# A minibinder on the face of pseudouridine synthase A

## The two chains and the site

The target is ribosomal large subunit pseudouridine synthase A from a member of the Planctomycetota, an enzyme that converts uridine to pseudouridine in ribosomal RNA.

Target sequence: MNRPQSPEPLRIVWDGESMVAIEKPAGVLTQAPKHIDSVERRLREQLAGRSDYVAMVHRLDRGVSGILLVAIRKRVARLLSDQFVTRKVQKKYLAVVSGRPDPSEQVWVDYLRKIPNEARAERCEAMDLDAKRAETHMQWVRDFPDHDCSLLRLTPVTGRMHQLRVQAAKRGHPILGDLTYGGHVNPAVHESLPADRILLHAEAISFHDPRNGARITVECPLEIPTFLG

Starting binder, 90 residues: DEEEEEERVEKVQRAMFDLLDELDDDSSLLQAGDNEYEFRFPSNGNVAVLVIDLDGVFEDDEDLFIRVKNADDDDEEADSVVRSFRRRLR

Backbone model:
């Protein structure tokens, strides 16, 4: 029995010679063990003629789409990783959320923790065990009048597990398609979303070029689903 | 013998990805060598590095080589990450 064909090549949205930025499709893990499909696995195959080294220096949740930075040299991987860990990277997301958030609440601060033995996190109190502070800046962009939902631009200052998803949901405005945190949509909209799609997209990333320190911004626009208008 | 070694490697790899799922999204798991991996994560204002050497899994001493760099001896945050990884190996 023949093996399935390889998936479509990942779109490279910016090429920095010793690193690339790619557009991660929703529904694909960033990294996974070797027998499970992932962006890392696909890129090792796709870039095999160019480099025998591929490193994922940050992650997006499985259902989230958008920009991932990828190193193709060991030294570059360490330099980029250090920028993420020390919060020198700015990431901007677009999210379609249920309802109409208060546009004046432009800074979301919560304490979050991972729920043991579950693939989800929760809001908690600052003094709770394993609580970690989470901060996101929110800009209301527009509403979608026919669907009681809104487009937000979210700039996380921290990168906690499921941070944007939990912070939005806890304010009563879960991200559409995010079934873990209550982002259910009406049947017509739910049936139109691809499986494992959360309407959260990494639209821009800014970082320092490891070669020369220059500030680089890479953008990957979100195609708004047509059913929203 | 060869099958037993492969099972040990798969167990360690699963533990690495389970730990990765618990770390912040800005943390990373990088391959540092053919059988050497690094978790890079924040700890006490620095970039702490948990090094995992899979070659120790294949040798008679059977201890997984684990070391932490860029962390003070009393760095509880880094110690917690190491304990979480070791817990997943048992």
């Amino acid at each position: 029995m023949n093996r399935p064909q390889s998936p479509e090549p990942l779109r490279i949205v910016w090429d920095g010679e010793s690193m690339v930025a790619i557009e991660k499709p929703a529904g694909v893990l960033t990294q996974a063990p070797k027998h499970i499909d992932s962006v890392e696995r696909r890129l090792r195959e796709q870039l095999a003629g160019r480099s025998d080294y591929v490193a994922m220096v940050h992650r997006l949740d499985r259902g989230v789409s958008g920009i991932l930075l990828v190193a193709i040299r060991k030294r570059v991987a360490r330099l980029l990783s250090d920028q993420f860990v020390t919060r020198k990277v700015q990431k901007k997301y677009l999210a379609v959320v249920s309802g109409r958030p208060d546009p004046s609440e432009q800074v979301w601060v919560d304490y979050l923790r991972k729920i043991p033995n579950e693939a989800r996190a929760e809001r908690c109190e600052a003094m709770d065990l394993d609580a970690k502070r989470a901060e996101t800046h929110m800009q209301w962009v527009r509403d979608f009048p026919d669907h009681d939902c809104s487009l937000l631009r979210l700039t996380p200052v921290t990168g906690r597990m499921h941070q944007l998803r939990v912070q939005a949901a806890k304010r009563g405005h879960p991200i559409l398609g995010d079934l873990t945190y209550g982002g259910h949509v009406n049947p017509a909209v739910h049936e139109s979303l691809p499986a494992d799609r959360i309407l959260l997209h990494a639209e821009a990333i800014s970082f320092h070029d490891p070669r020369n320190g220059a500030r680089i911004t890479v953008e990957c626009p979100l195609e708004i689903p047509t059913f929203l208008g | 013998d060869e099958e037993e070694e492969e099972e040990r490697v798969e167990k360690v790899q699963r533990a690495m990805f389970d730990l990765l799922d618990e770390l912040d999204d800005d943390s990373s798991l990088l391959q540092a060598g053919d059988n050497e991996y690094e978790f890079r994560f924040p700890s006490n204002g620095n970039v702490a590095v948990l090094v995992i050497d899979l070659d120790g899994v294949f040798e008679d001493d059977e201890d997984l080589f684990i070391r932490v760099k860029n962390a003070d001896d009393d760095d509880e945050e880094a110690d917690s990450v190491v304990r979480s990884f070791r817990r997943r190996l048992r």

The complexes described here are computed models, and every effect on binding was judged by how a structure prediction model rated the interface; nothing was measured.

The site had three parts. The target's Q31, A32 and P33 formed a small, mostly uncharged patch, which the binder's F17, on helix 1, covered. Around R59, G159 and R160 the surface was strongly basic, with K91, K114 and K132 nearby, and the binder met it with an acidic loop, D24 to D26. The third part was a target helix carrying K74, A77, R78, S81, D82 and V85, which lay against the binder's strands. The starting design was the first incumbent, the design each new one had to beat.

## Helix 1 and the outer strands

The first design combined F17V + E38Y + R40S + V47M. In the incumbent, F17 covered the target's Q31, A32 and P33, E38 paired with R78, R40 formed a salt bridge with D82, and V47 sat against D82 and V85. Predicted affinity decreased, so the incumbent stayed. The binder settled in a different pose, with V17 against R78, Y38 and S40 only grazing the target's Q31, and M47 making no lasting contact. Losing two charged partners probably hurt, though the four changes cannot be separated.

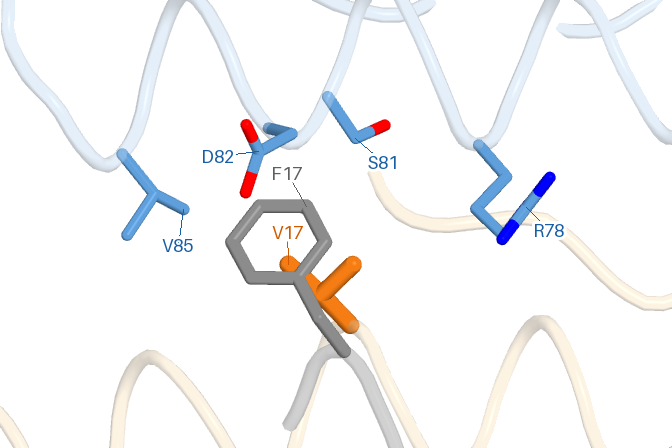
Close-up of F17V, with the old binder laid onto the new pose: old side chain gray, new one orange, and the target's R78, S81, D82 and V85 blue. These views use one predicted model apiece and draw its polar contacts as dashes; some don't hold up in repeat predictions, and the text doesn't count them.

F17I + V47F came next, altering the residue over the target's A32 and P33 and the one beside D82 and V85. This pair also decreased predicted affinity, and the incumbent was kept. The model gave no pose reliable enough to read new contacts from, so the contacts cannot say which change mattered.

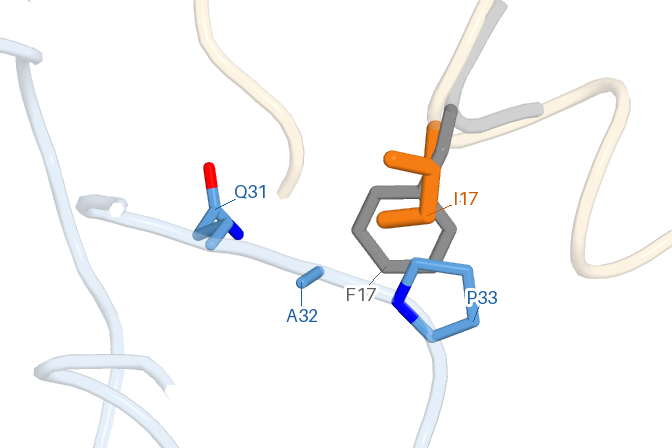
Close-up of F17I, with the variant laid onto the earlier design's pose: old side chain gray, new one orange, and the target's Q31, A32 and P33 blue.

The next design carried F17Y + D24N + Q31M + R40N. D24 had a salt bridge with R160 and lay against G159, while the binder's own Q31 made a backbone hydrogen bond to Y53. F17 and R40 had the roles already described. Predicted affinity decreased sharply, leaving the incumbent in place. The predicted pose was too uncertain to interpret. D24N and R40N each removed a charge that had an opposite partner, a plausible part of the loss.

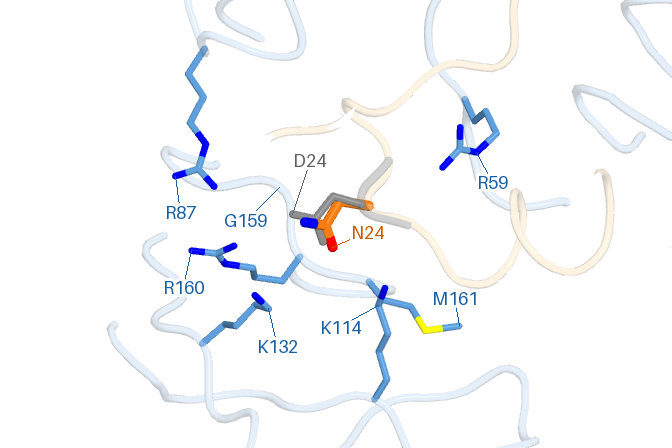
Close-up of D24N: old side chain gray, new one orange, and the target's R59, R87, K114, K132, G159, R160 and M161 blue.

F17M then tested the helix 1 position alone, against the same Q31, A32 and P33 patch. Its predicted affinity was far lower than the incumbent's, which therefore stood. No trustworthy placement emerged for M17. Since this was a single change, the loss belongs to it; methionine is greasy but lacks phenylalanine's flat ring, which may be what the patch favored.

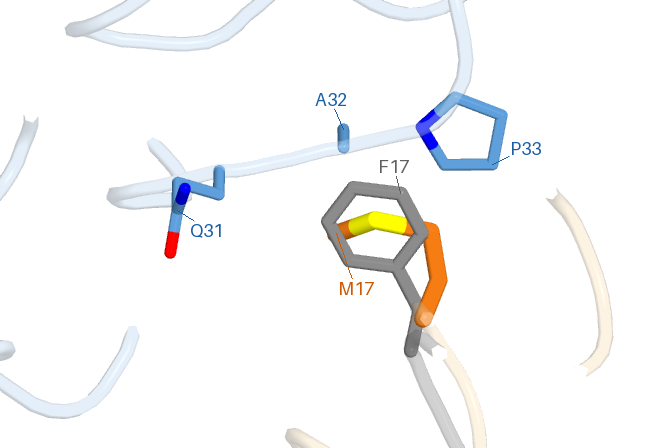
Close-up of F17M: old side chain gray, new one orange, and the target's Q31, A32 and P33 blue.

Another four-part design joined F17W + D24F + D25E + E38F. D25 made backbone hydrogen bonds with R59 and G159 but sat near D61, another acid; D24 paired with R160, and E38 with R78. Predicted affinity again decreased by a large margin, and the incumbent remained. The model did not commit to a binding pose. Replacing two acids with phenylalanine beside arginines likely cost favorable charge pairing, but the share due to W17 or E25 is unknown.

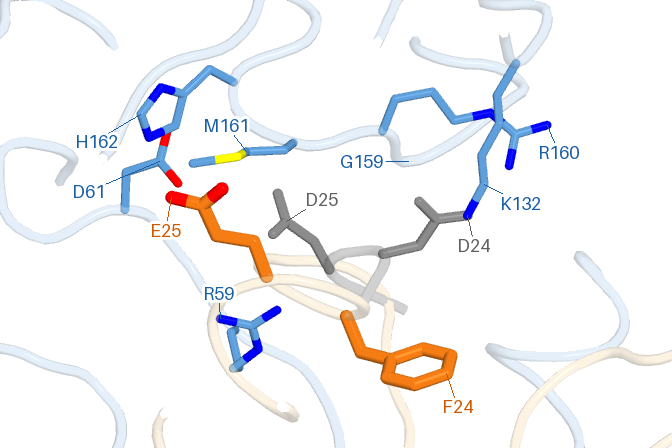
Close-up of D24F and D25E, with the variant laid onto the earlier design's pose: old side chains gray, new ones orange, and the target's R59, D61, K132, G159, R160, M161 and H162 blue.

V47I changed only the strand 3 residue beside D82 and V85. Predicted affinity decreased greatly, so valine was retained. Contacts for I47 could not be read with confidence. Isoleucine is only slightly larger than valine and just as greasy, so a tight fit is one possible explanation.

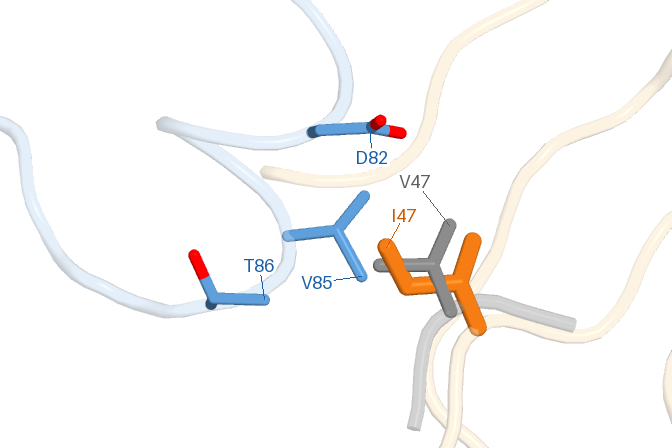
Close-up of V47I: old side chain gray, new one orange, and the target's D82, V85 and T86 blue.

## The helix end and the acidic loop

L20I changed a residue near the end of helix 1 that lay against the target's Q31 and R59 and whose backbone hydrogen-bonded to R59. Predicted affinity increased, and this design became the incumbent. I20 kept the backbone bond and its contact with R59 but lost the one with Q31. The contacts therefore do not explain the gain.

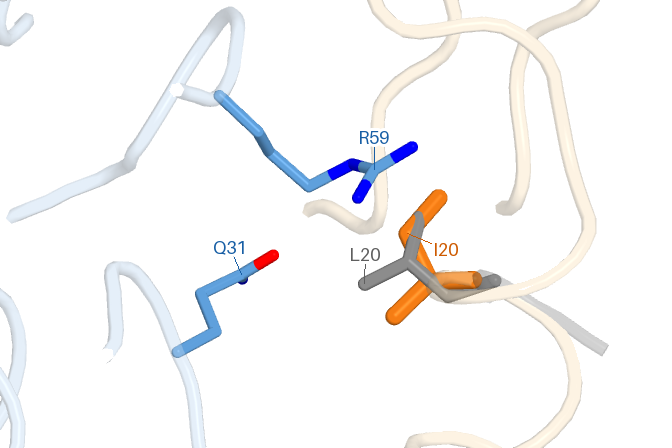
Close-up of L20I: old side chain gray, new one orange, and the target's Q31 and R59 blue.

Working from I20, the following design made E22D + D24A + D26E + E38R. E22 had a backbone hydrogen bond to K114; D24 formed salt bridges with K132 and R160; D26 paired with K91 and touched F84; E38 paired with R78. Predicted affinity decreased severely, and the I20 design was kept. There was no dependable pose to examine. D24A removed an acid from a basic pocket, and E38R set a positive charge near R78, so lost and reversed charge pairing is a likely cause.

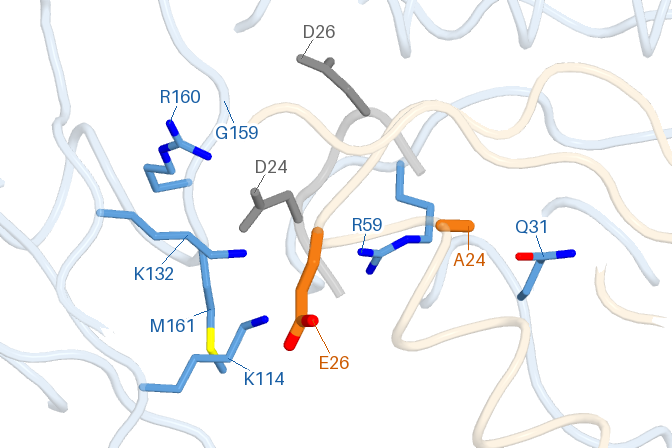
Close-up of D24A and D26E, with the variant laid onto the earlier design's pose: old side chains gray, new ones orange, and the target's Q31, R59, K114, K132, G159, R160 and M161 blue.

## The strand 2 edge and its neighbors

Q13E + P42R paired a helix 1 residue that had no lasting contact with a strand 2 proline that lay against V85. Predicted affinity increased, and both changes were carried forward. R42's side chain hydrogen-bonded to the backbone of V85 and reached R87, despite the like charge there, while E13 only skimmed K34. The new hydrogen bond may account for much of the gain, although the two changes were not tested apart.

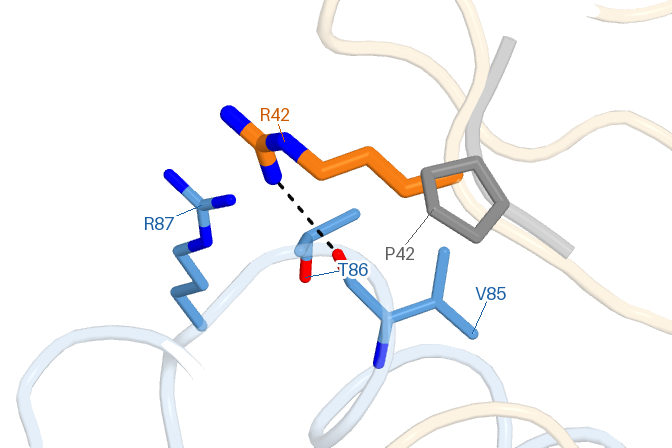
Close-up of P42R: old side chain gray, new one orange, and the target's V85, T86 and R87 blue.

D24I returned to the acidic loop as a single change, at the residue with a salt bridge to R160, contact with G159 and a backbone hydrogen bond to R59. Predicted affinity fell far below the incumbent's, so D24 was kept. I24 touched M161 instead. D26 picked up salt bridges with R87 and R160, but D25 lost its backbone bond with R59 and D26 its contact with F84. A greasy side chain could not replace the acid's charge pairing, the probable reason for the loss.

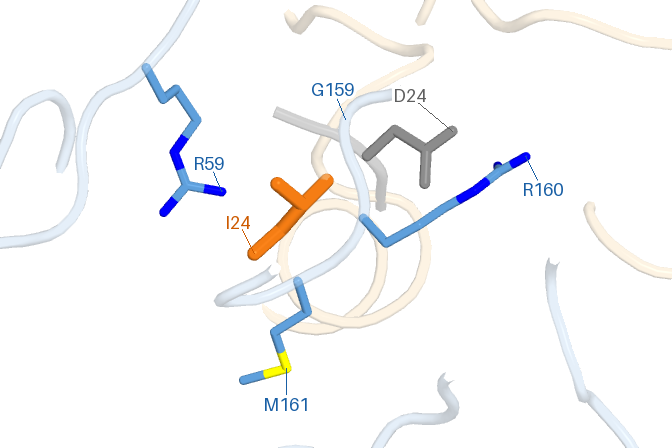
Close-up of D24I: old side chain gray, new one orange, and the target's R59, G159, R160 and M161 blue.

F17Y + L23F revisited the residue over the target's Q31, A32 and P33 and altered a loop residue that only brushed R59. Predicted affinity was essentially unchanged, and the incumbent was not replaced. Y17 touched the same three residues, F23 gained a backbone hydrogen bond to R59, and S27 also bonded to R59. Keeping an aromatic ring at position 17 probably preserved that contact.

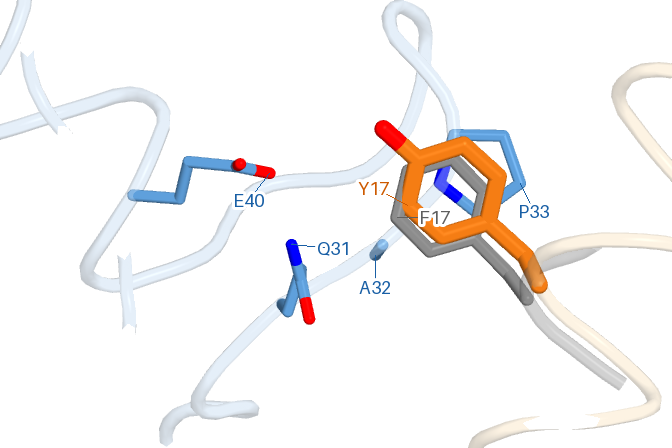
Close-up of F17Y: old side chain gray, new one orange, and the target's Q31, A32, P33 and E40 blue.

## The strand face against the target helix

L30Y + A32Q + F41I + R42W altered four strand residues together. L30 lay against A77 and R78, the binder's A32 made a backbone hydrogen bond to K74, F41 grazed V85, and R42 bonded to V85's backbone. Predicted affinity decreased markedly, and none of the four was kept. Y30 shifted toward A55 and A77, and W42 lay on V85 and T86. Q32 and I41 changed little in contact, but E38 lost its salt bridge with R78. That loss and the missing R42 bond are reasonable suspects.

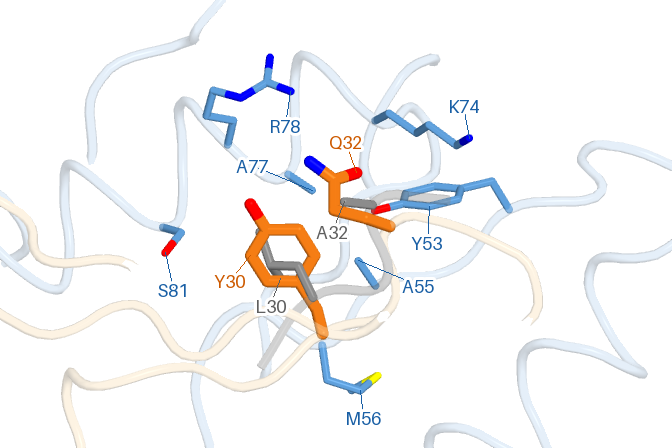
Close-up of L30Y and A32Q: old side chains gray, new ones orange, and the target's Y53, A55, M56, K74, A77, R78 and S81 blue.

D24E + E38R kept an acid opposite R160 but reversed the charge of the residue paired with R78. Predicted affinity decreased, and the incumbent held its place. E24 kept its backbone bond to R59 and still touched R160, yet lost the salt bridge and the contact with G159. R38 found no stable partner, and L30 no longer touched R78. Like charges at R38 and R78 may have contributed, alongside the weaker fit of the longer acid.

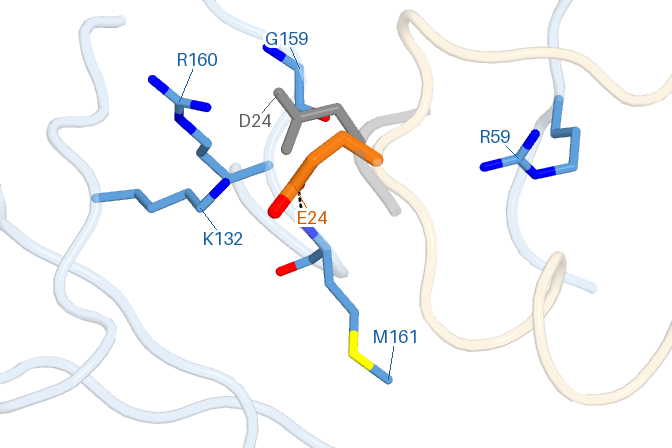
Close-up of D24E: old side chain gray, new one orange, and the target's R59, K132, G159, R160 and M161 blue.

## From helix 1 through the loop to strand 3

F17H + I20L + D25P + S28A changed the residue over the target's Q31, A32 and P33, restored leucine beside R59, and altered two others. D25 had a salt bridge with R59 but sat near D61; S28 lay on V57 and hydrogen-bonded to S81. Predicted affinity increased, so all four entered the incumbent. H17 kept A32 and P33, L20 regained Q31, P25 lay against R160 and M161, and A28 stayed on V57 without the bond to S81. S27 gained hydrogen bonds to R59. Removing a negative charge near D61 may have helped, but no single change can claim the gain.

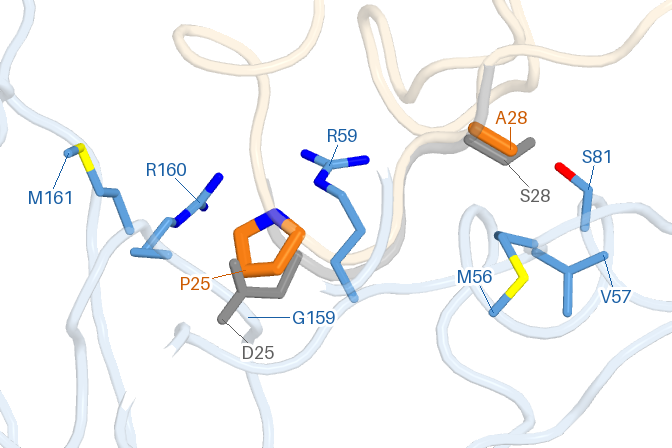
Close-up of D25P and S28A: old side chains gray, new ones orange, and the target's M56, V57, R59, S81, G159, R160 and M161 blue.

V47E changed the strand 3 valine beside D82 and V85. Predicted affinity decreased steeply, and V47 stayed. The model offered no secure pose. Glutamate would bring a negative charge toward D82 and a polar group toward V85, a likely mismatch.

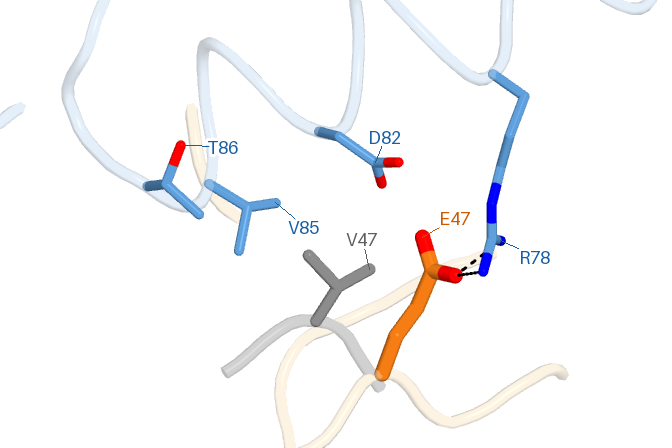
Close-up of V47E: old side chain gray, new one orange, and the target's R78, D82, V85 and T86 blue.

## The finished interface

The best design was the one carrying H17, L20, P25 and A28. It differed from the start by Q13E, F17H, D25P, S28A and P42R, and its predicted affinity was far higher than the starting design's.

Final binder: DEEEEEERVEKVERAMHDLLDELDPDSALLQAGDNEYEFRFRSNGNVAVLVIDLDGVFEDDEDLFIRVKNADDDDEEADSVVRSFRRRLR

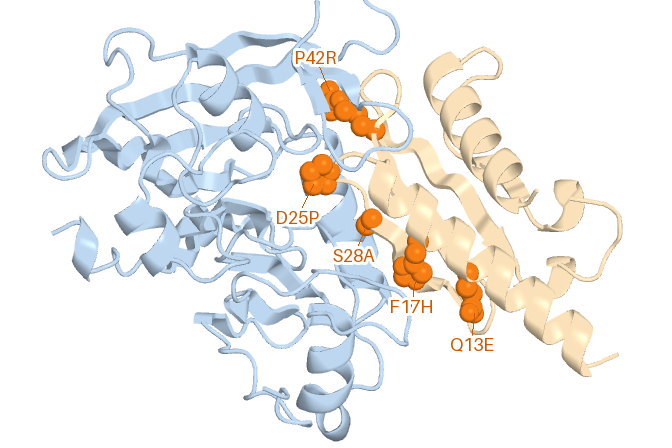
The whole final complex, with the target pale blue, the binder pale orange, and side chains that differ from the start shown as orange spheres.

## What this target wants from a binder

The predictions favored a short acid at position 24, facing R160 and G159. Isoleucine failed there by itself, and N, F, A and E all appeared in losing combinations. Next to it, position 25 accepted proline within a winning group, so more acid is not better everywhere, least of all near D61.

Position 17 favored a ring over the target's A32 and P33. Phenylalanine, tyrosine and histidine all appeared in competitive designs, while methionine alone was a large loss. Tryptophan was tried only among other changes, so its case is open. Position 20 accepted either leucine or isoleucine beside R59.

Position 47 called for valine: isoleucine and glutamate each failed alone, and methionine and phenylalanine in combinations. At position 42, a side chain that can hydrogen-bond to V85's backbone looked useful, as arginine did, though its gain came alongside Q13E. R40, which pairs with D82, is best left alone, since both designs that replaced it lost. Arginine at 38, facing R78, appeared only in losing designs and is best avoided, with the caveat that it was never tested alone.